Researcher: A phenylalanine in a loop between two strands marks this site on a TF-B3 domain-containing protein from Populus. The binder is a nanobody.

The target sequence is: MQIFSKVLTDTDVRFRFSFPTHCLQHLDFAGNNSVDLHVKDSCGELRVIRCRKRNGGYDKPELSTGWLKFVADYGLRVGDKVVVHREDDHNLGSQFRIEAKRSIKLFGEEDWGEVTRAN

The starting binder is: EVQLVESGGGLVQPGGSLTLSCAASGFTLSPYLMAWYRQAPGKKRELVAGILSSGKAHYMDSVKGRFTISRDNAKNSVYLQMNSLRAEDTAVYYCATILNLRGYYIDDAFDLWGQGTLVTVSS

Backbone model:
Amino acid sequence: MQIFSKVLTDTDVRFRFSFPTHCLQHLDFAGNNSVDLHVKDSCGELRVIRCRKRNGGYDKPELSTGWLKFVADYGLRVGDKVVVHREDDHNLGSQFRIEAKRSIKLFGEEDWGEVTRAN
Amino acid sequence: EVQLVESGGGLVQPGGSLTLSCAASGFTLSPYLMAWYRQAPGKKRELVAGILSSGKAHYMDSVKGRFTISRDNAKNSVYLQMNSLRAEDTAVYYCATILNLRGYYIDDAFDLWGQGTLVTVSS
Repeated sequence: MQIFSKVLTDTDVRFRFSFPTHCLQHLDFAGNNSVDLHVKDSCGELRVIRCRKRNGGYDKPELSTGWLKFVADYGLRVGDKVVVHREDDHNLGSQFRIEAKRSIKLFGEEDWGEVTRAN
Repeated sequence: EVQLVESGGGLVQPGGSLTLSCAASGFTLSPYLMAWYRQAPGKKRELVAGILSSGKAHYMDSVKGRFTISRDNAKNSVYLQMNSLRAEDTAVYYCATILNLRGYYIDDAFDLWGQGTLVTVSS
């Protein structure tokens, strides 16, 4: 099930990913200000990416630890899109799946092409 | 080694049909945009059809409705079904992909190419 998609901003690429606040319902913080997300990427690599709430609430949640490594591994840049899915099969080793897209033009029509790992 | 190998070309009469195949080896094609190009003698190579990893397909205007691009990830292959063939479809057909997607304009971004398969449409 797709949770969200987001086009990356300069802040998302350089510092931290601004997590869509309305998607916090898919996370269980268990009373803490942060939670480690177990995320599988499109190459099948399991990653741990931390989601952190600022100021003890829904104020500007962000992906922090692990996020910039994902950006670097895939060579992501401003204008790329990430798509996050919740895993509906709980026998998998991950809670979420993440993929990256880049805007392309085919025959004058804009679409999203898959970004594959750079390294 | 990473390569693409086309097959299925041949001689066909106008109005006839052919299916081209492209087999990938040395890599898994499933995350990649795959495309068919063609080049007629004395002409520039032109993009004919492309298929995204999602299965969404795009076509040049002159082949829309006649050609169908498809992919079979289990066979690590891409196909071009060509129906209602015309003399102007005569060309060498190439399968291609972009291993390293770097920009928004993709005409010069294709970095892996097959050797080509000849299609001749003649009465």

How do they meet?

Modeller: Every structure here is modelled, and every outcome is a prediction drawn from it, not a measurement. Numbering is sequential along each chain, with no antibody scheme. That phenylalanine, target F107, lies against binder L47, H58 and M60. CDR1 meets target T116, CDR2 meets target D111, and CDR3 follows the target strand from R102 to L106. Each trial builds on the reference, the best design so far.

Researcher: Does K56R disrupt the binder's association with the target?

Modeller: No, predicted association is essentially unaffected. Lysine and arginine at this CDR2 position both lie against target D111 and form a salt bridge with it, so either positive group seems to serve. The starting design remains the reference.

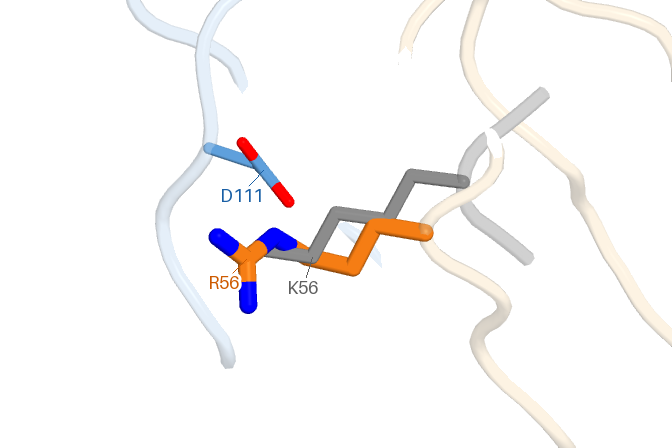
Binder mutation K56R beside target D111, with the old side chain gray, the new one orange and the target's residues blue. The close-ups each come from a single predicted structure, whose polar contacts are dashed; the description keeps to bonds found in a majority of the models.

Researcher: Does H58Y+Y104K give better affinity than the reference has?

Modeller: Yes, better predicted affinity, and both mutations carry forward. In CDR2, Y58 keeps histidine's contacts with target L106 and F107 and its hydrogen bond to D111. It loses the bond to E109 but rests against both acids, while binder K56 fits less closely against D111. In CDR3, K104 keeps the backbone pairing with target K105 and adds a salt bridge to target E110. That charge match plausibly helps, though neither mutation is isolated.

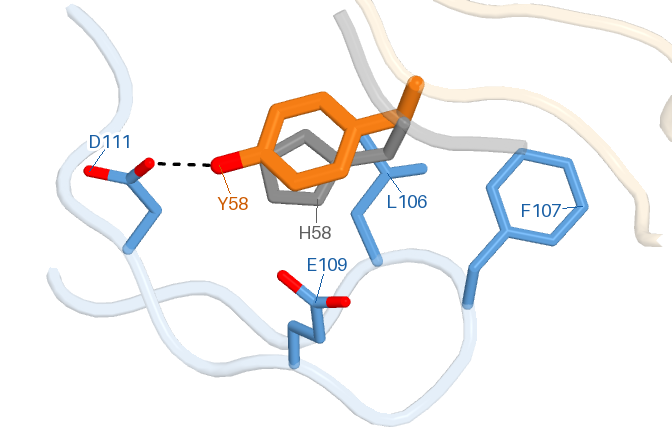
Binder mutation H58Y with target L106, F107, E109 and D111.

Researcher: Does N100Q+Y105D make this a better binder?

Modeller: Yes, it is predicted to, and this becomes the reference. Both mutations are in CDR3. N100 has no steady contact, whereas the longer Q100 hydrogen-bonds to the backbone of target R117. D105 gives up tyrosine's contact with target K105. Glutamine's reach may outweigh that loss.

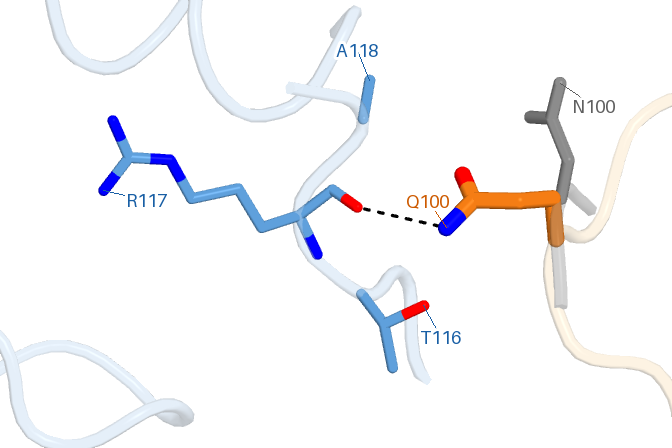
Binder mutation N100Q with target T116, R117 and A118.

Researcher: Is K56R+D105L expected to increase affinity?

Modeller: No, a large decrease is expected, and the reference stays. The variant cannot be placed on the target with confidence. In the reference, binder K56 pairs with target D111 and D105 has no steady partner. Since K56R alone is neutral in the starting design, suspicion falls on D105L, perhaps for removing a negative charge near target K105.

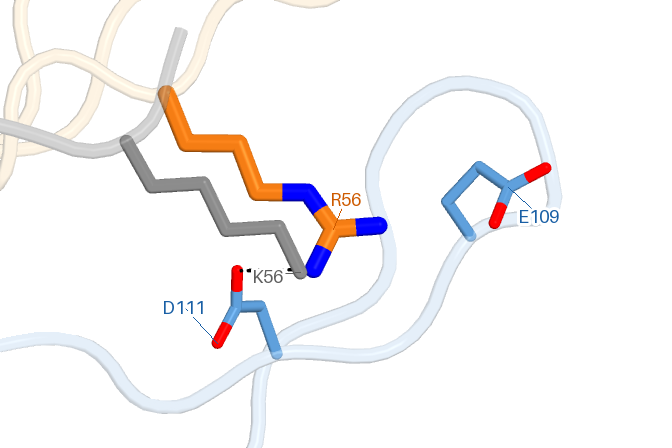
Binder mutation K56R with target E109 and D111.

Researcher: Is the Y58H+L101Y variant a stronger binder than the reference?

Modeller: No, it is modelled as about equivalent, so neither mutation is kept. H58 regains the hydrogen bond to target E109 but lies less closely against D111. In CDR3, Y101 touches target R102, I104 and G113 as leucine does, with the same backbone hydrogen bond to R102. The mutations could each be neutral or could offset one another.

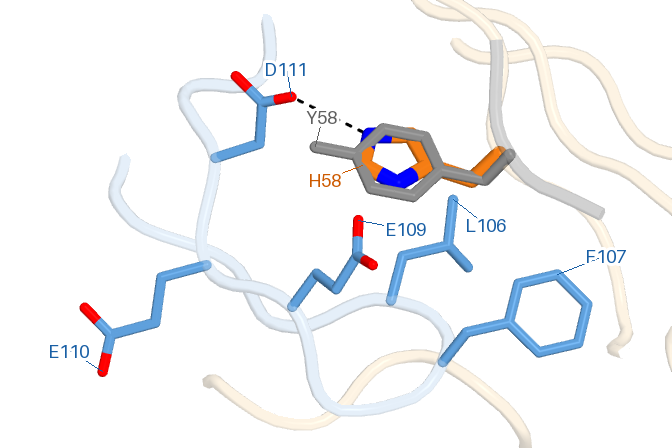
Binder mutation Y58H with target L106, F107, E109, E110 and D111.

Researcher: Does R102W+K104H reduce binding?

Modeller: No, predicted binding holds, and the reference is unchanged. Binder position 102, in CDR3, bonds to target R77 through its backbone, which may be why tryptophan is tolerated. H104 keeps the backbone pairing with target K105 and replaces the salt bridge to target E110 with a hydrogen bond, so a full charge may not be essential.

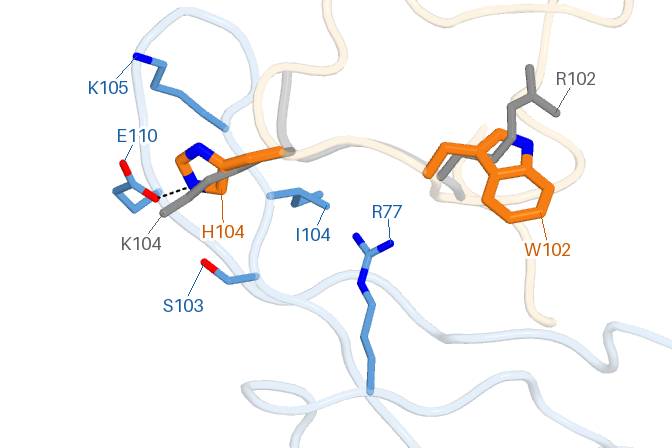
Binder mutations R102W+K104H with target R77, S103, I104, K105 and E110.

Researcher: Does L101I disrupt association?

Modeller: No, predicted association is promoted, and I101 joins the reference. Like leucine, it sits against target R102, I104 and G113 and bonds to R102 through its backbone. The contacts do not explain the gain. Isoleucine branches closer to the backbone, which might improve the fit against these strands.

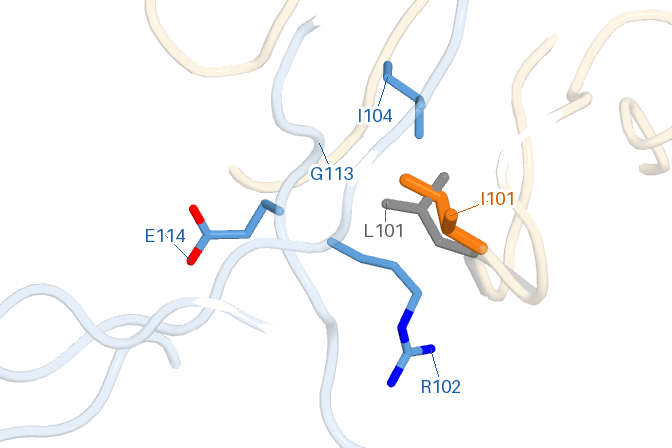
Binder mutation L101I with target R102, I104, G113 and E114.

Researcher: Does Q100N+K104R give better affinity than the reference has?

Modeller: No, much poorer predicted affinity, so both are dropped. Binder Q100 only grazes target T116, R117 and A118 in this reference, and the shorter asparagine loses touch with R117. R104 keeps the backbone pairing with target K105 and the salt bridge to E110, and even adds a hydrogen bond to target S103. These small shifts leave so large a fall unexplained.

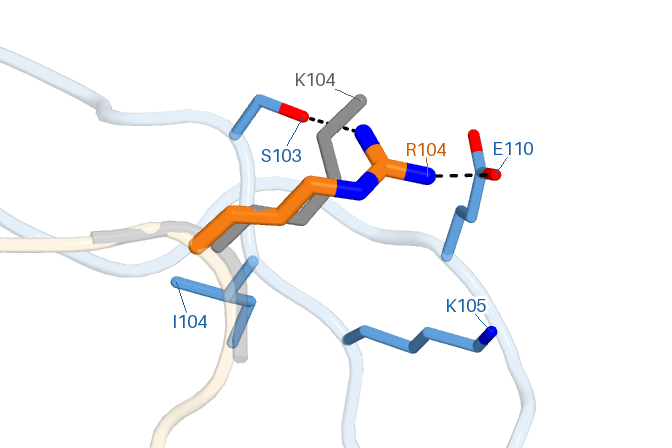
Binder mutation K104R with target S103, I104, K105 and E110.

Researcher: Does Y58W+R102H make this a better binder?

Modeller: No, a worse one is predicted, and the reference stands. H102 preserves the backbone bond to target R77. W58 still meets target F107 and E109 but loses L106 and D111, and binder M60 comes away from F107. CDR3 gains hydrogen bonds elsewhere, but the bulky tryptophan, lacking tyrosine's hydroxyl, probably costs more.

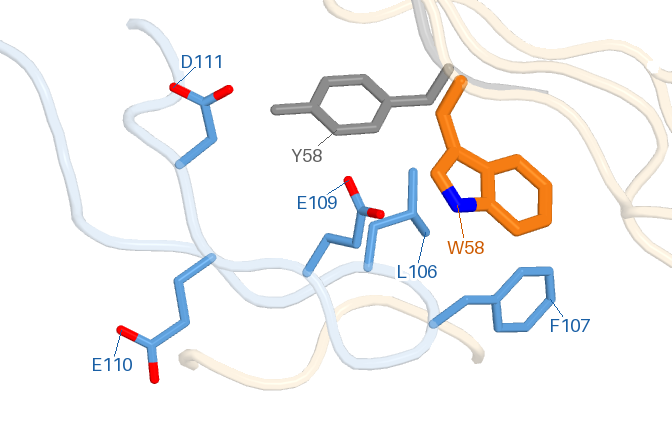
Binder mutation Y58W with target L106, F107, E109, E110 and D111.

Researcher: Is L33I+D105E expected to increase affinity?

Modeller: Yes, an increase is expected, and both enter the reference. In CDR1, position 33 merely trades a faint contact with target L106 for one with G113. Unlike aspartate, the longer E105 reaches target K105 and forms a salt bridge. Binder K104 also bonds to target S103, binder I106 pairs backbones with target K105, and binder D107 settles against target L106, though Y58 loosens against target D111. Glutamate looks the likelier cause, but the trial does not separate them.

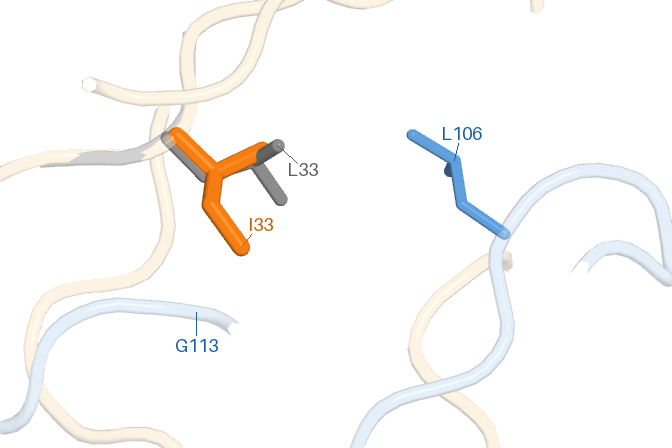
Binder mutation L33I with target L106 and G113.

Researcher: Is the Y32M+S53I variant stronger than the reference?

Modeller: No, it is computed to be far weaker and is set aside. In CDR1, M32 loses tyrosine's contact with target T116. In CDR2, I53 presses on target E114, which serine only brushes. Binder P31 also leaves T116, and M60 leaves target F107. Losing the ring or placing a hydrophobic group against an acid could be responsible.

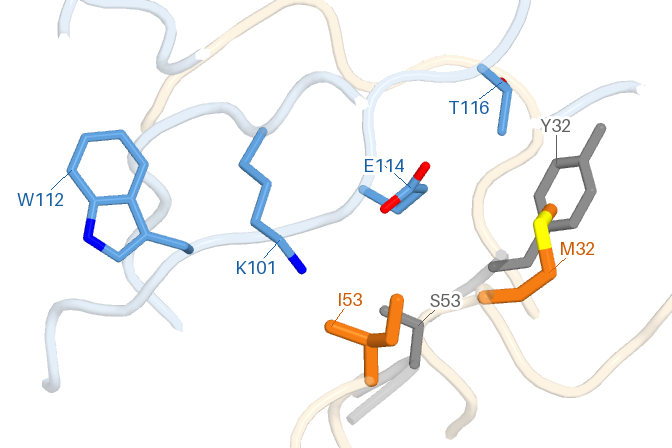
Binder mutations Y32M+S53I with target K101, W112, E114 and T116.

Researcher: Does D107L reduce binding?

Modeller: Yes, it reduces predicted binding, so D107 stays. This CDR3 aspartate rests on target L106 and hydrogen-bonds to the backbone of target F107. Leucine's side chain cannot make that bond and hardly reaches L106. Binder K104, E105 and I106 also lose contacts, suggesting that aspartate holds this stretch against the target strand.

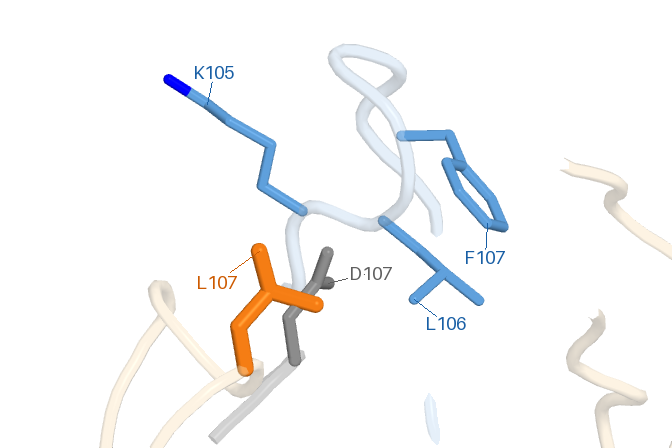
Binder mutation D107L with target K105, L106 and F107.

Researcher: Does I106W disrupt association?

Modeller: Yes, predicted association is severely disrupted, and isoleucine is retained. Binder I106, in CDR3, nestles against target I104 and L106 while pairing backbones with target K105. The variant has no reliable bound arrangement. Tryptophan is probably too large for this hydrophobic patch.

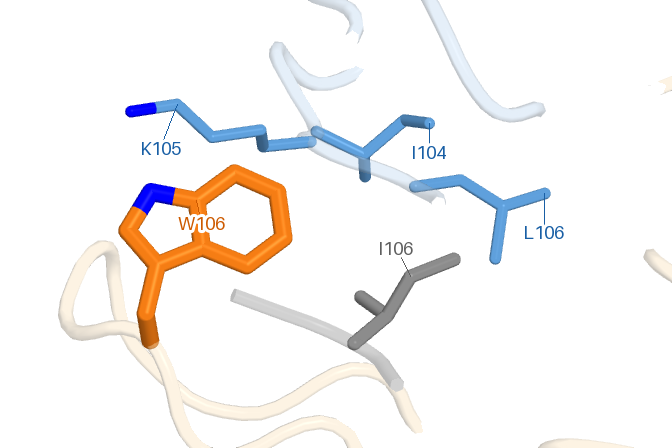
Binder mutation I106W, laid onto the earlier design's pose, with target I104, K105 and L106.

Researcher: Does Q100N alone give better affinity than the reference has?

Modeller: No, poorer predicted affinity, so Q100 remains. Here glutamine hydrogen-bonds to target T116 and the backbone of R117, while asparagine only skims that loop. Both carry an amide, so the extra methylene's reach appears to be what matters.

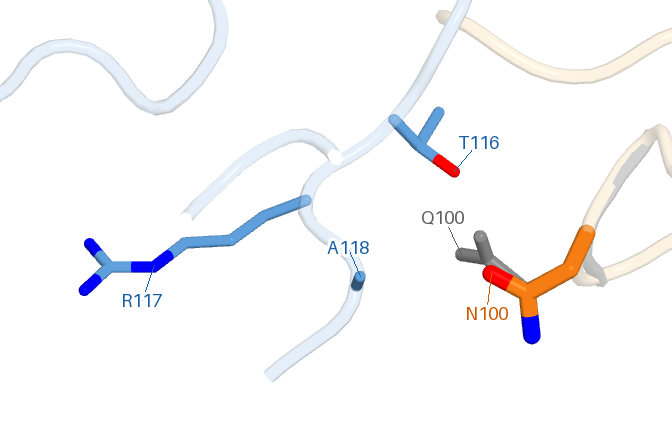
Binder mutation Q100N with target T116, R117 and A118.

Researcher: Does K56Y+I101R make this a better binder?

Modeller: No, a far worse one is predicted, and neither is kept. The model finds no convincing placement. Tyrosine cannot reproduce binder K56's salt bridge with target D111, and arginine would put a positive charge where I101 meets target R102 and hydrophobic I104. Either could do the damage.

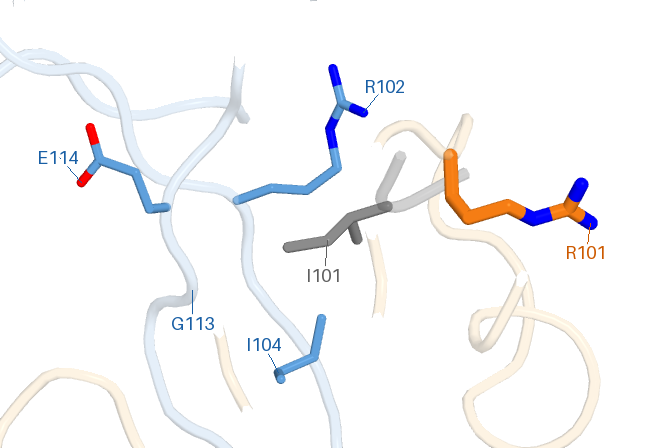
Binder mutation I101R with target R102, I104, G113 and E114.

Researcher: Is Y58H alone expected to increase affinity?

Modeller: No, a decrease is expected, and Y58 stays. Both rings touch target L106, F107 and E109 and hydrogen-bond to D111. Histidine adds a bond to E109, so the contacts do not account for the loss. Tyrosine may fill the space better, with L101Y or the different background masking that in the earlier pairing.

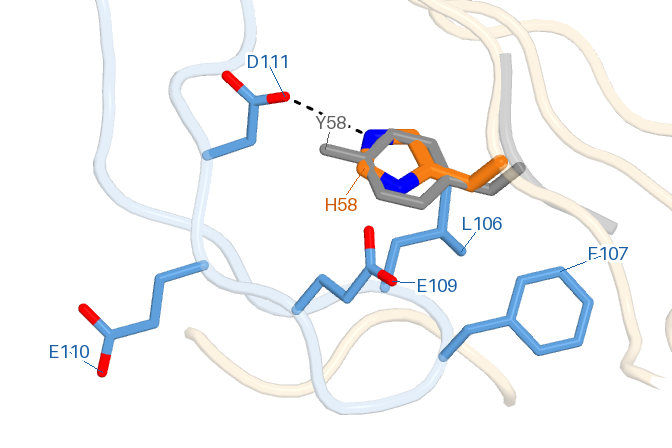
Binder mutation Y58H with target L106, F107, E109, E110 and D111.

Researcher: Is the I33H variant stronger than the reference?

Modeller: No, it is predicted to be much weaker, and the reference holds. Binder I33 scarcely touches target G113, yet the variant has no dependable pose. Direct contact explains little. A polar ring may disturb the packing that supports the binder's loops, where leucine and isoleucine both fit.

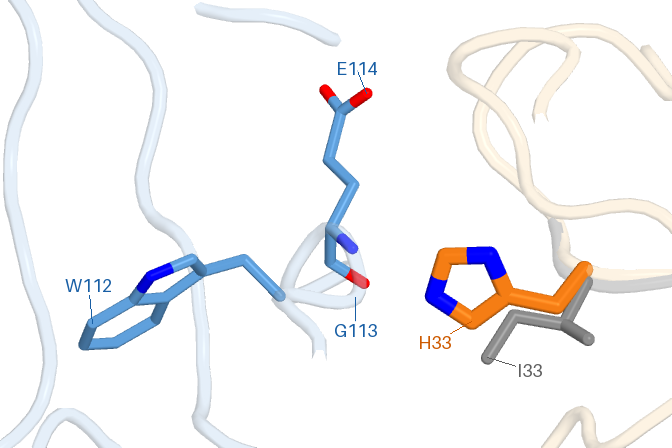
Binder mutation I33H, laid onto the earlier design's pose, with target W112, G113 and E114.

Researcher: Does Y59I+F110L reduce binding?

Modeller: Yes, it greatly reduces predicted binding, and both are discarded. Position 59 in CDR2 brushes target F107 either way, and position 110 in CDR3 loses only a faint touch on target L106. Elsewhere, binder I101 and I106 leave target I104 and binder D107 stops resting on target L106, although I33 and Q100 gain contacts. One or both aromatic residues may help shape the binding surface.

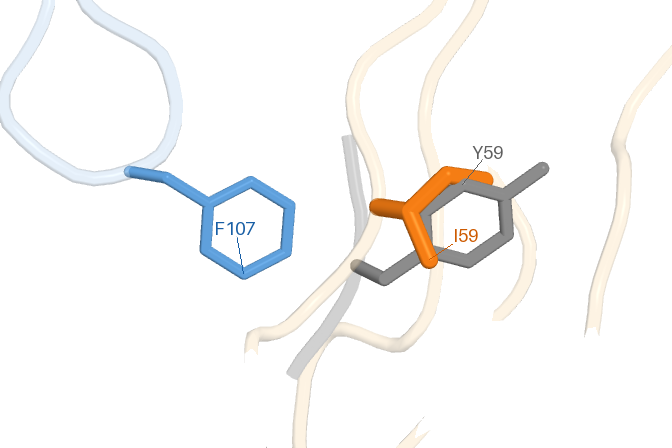
Binder mutation Y59I with target F107.

Researcher: Which design comes out best overall?

Modeller: The one carrying L33I+H58Y+N100Q+L101I+Y104K+Y105E. It is predicted to bind far better than the start, with moderate confidence in the modelled interface.

Its sequence is: EVQLVESGGGLVQPGGSLTLSCAASGFTLSPYIMAWYRQAPGKKRELVAGILSSGKAYYMDSVKGRFTISRDNAKNSVYLQMNSLRAEDTAVYYCATILQIRGKEIDDAFDLWGQGTLVTVSS

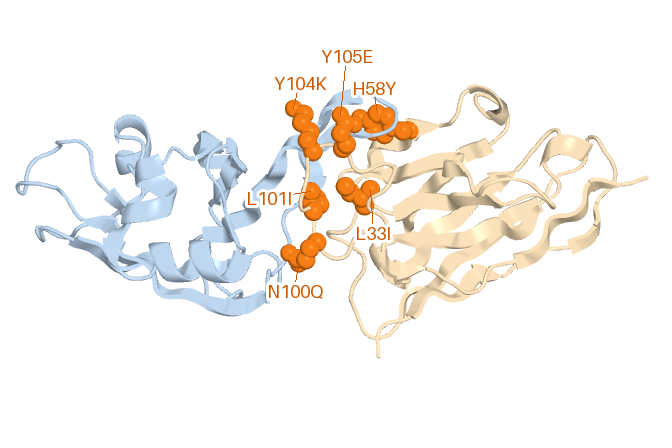
The whole final complex, with the target pale blue, the binder pale orange and the side chains that differ from the start as orange spheres.

Researcher: What does this target want from a binder?

Modeller: The predictions favor a CDR3 that pairs backbones with target K105 through binder positions 104 and 106, with complementary charges alongside: binder K104 for target E110, and binder E105 for target K105. They favor isoleucines at binder 101 and 106 against target I104, a glutamine at 100 long enough to reach target T116 and R117, and an aspartate at 107 to bond with the backbone of target F107. Binder 102 works through its backbone and seems more permissive.

Beyond CDR3, they favor binder Y58, L47 and M60 around target F107, a positive side chain at binder 56 for target D111, and binder P31 and Y32 against target T116.

In the binder, they argue against tryptophan at 106, leucine at 107, asparagine at 100 and histidine at 33 or 58. With less certainty, because the mutations come in pairs, they also disfavor tryptophan at 58, arginine at 101, leucine at 105, and removing the aromatic rings at 32, 59 and 110. A residue that hardly touches the target is not necessarily free to change.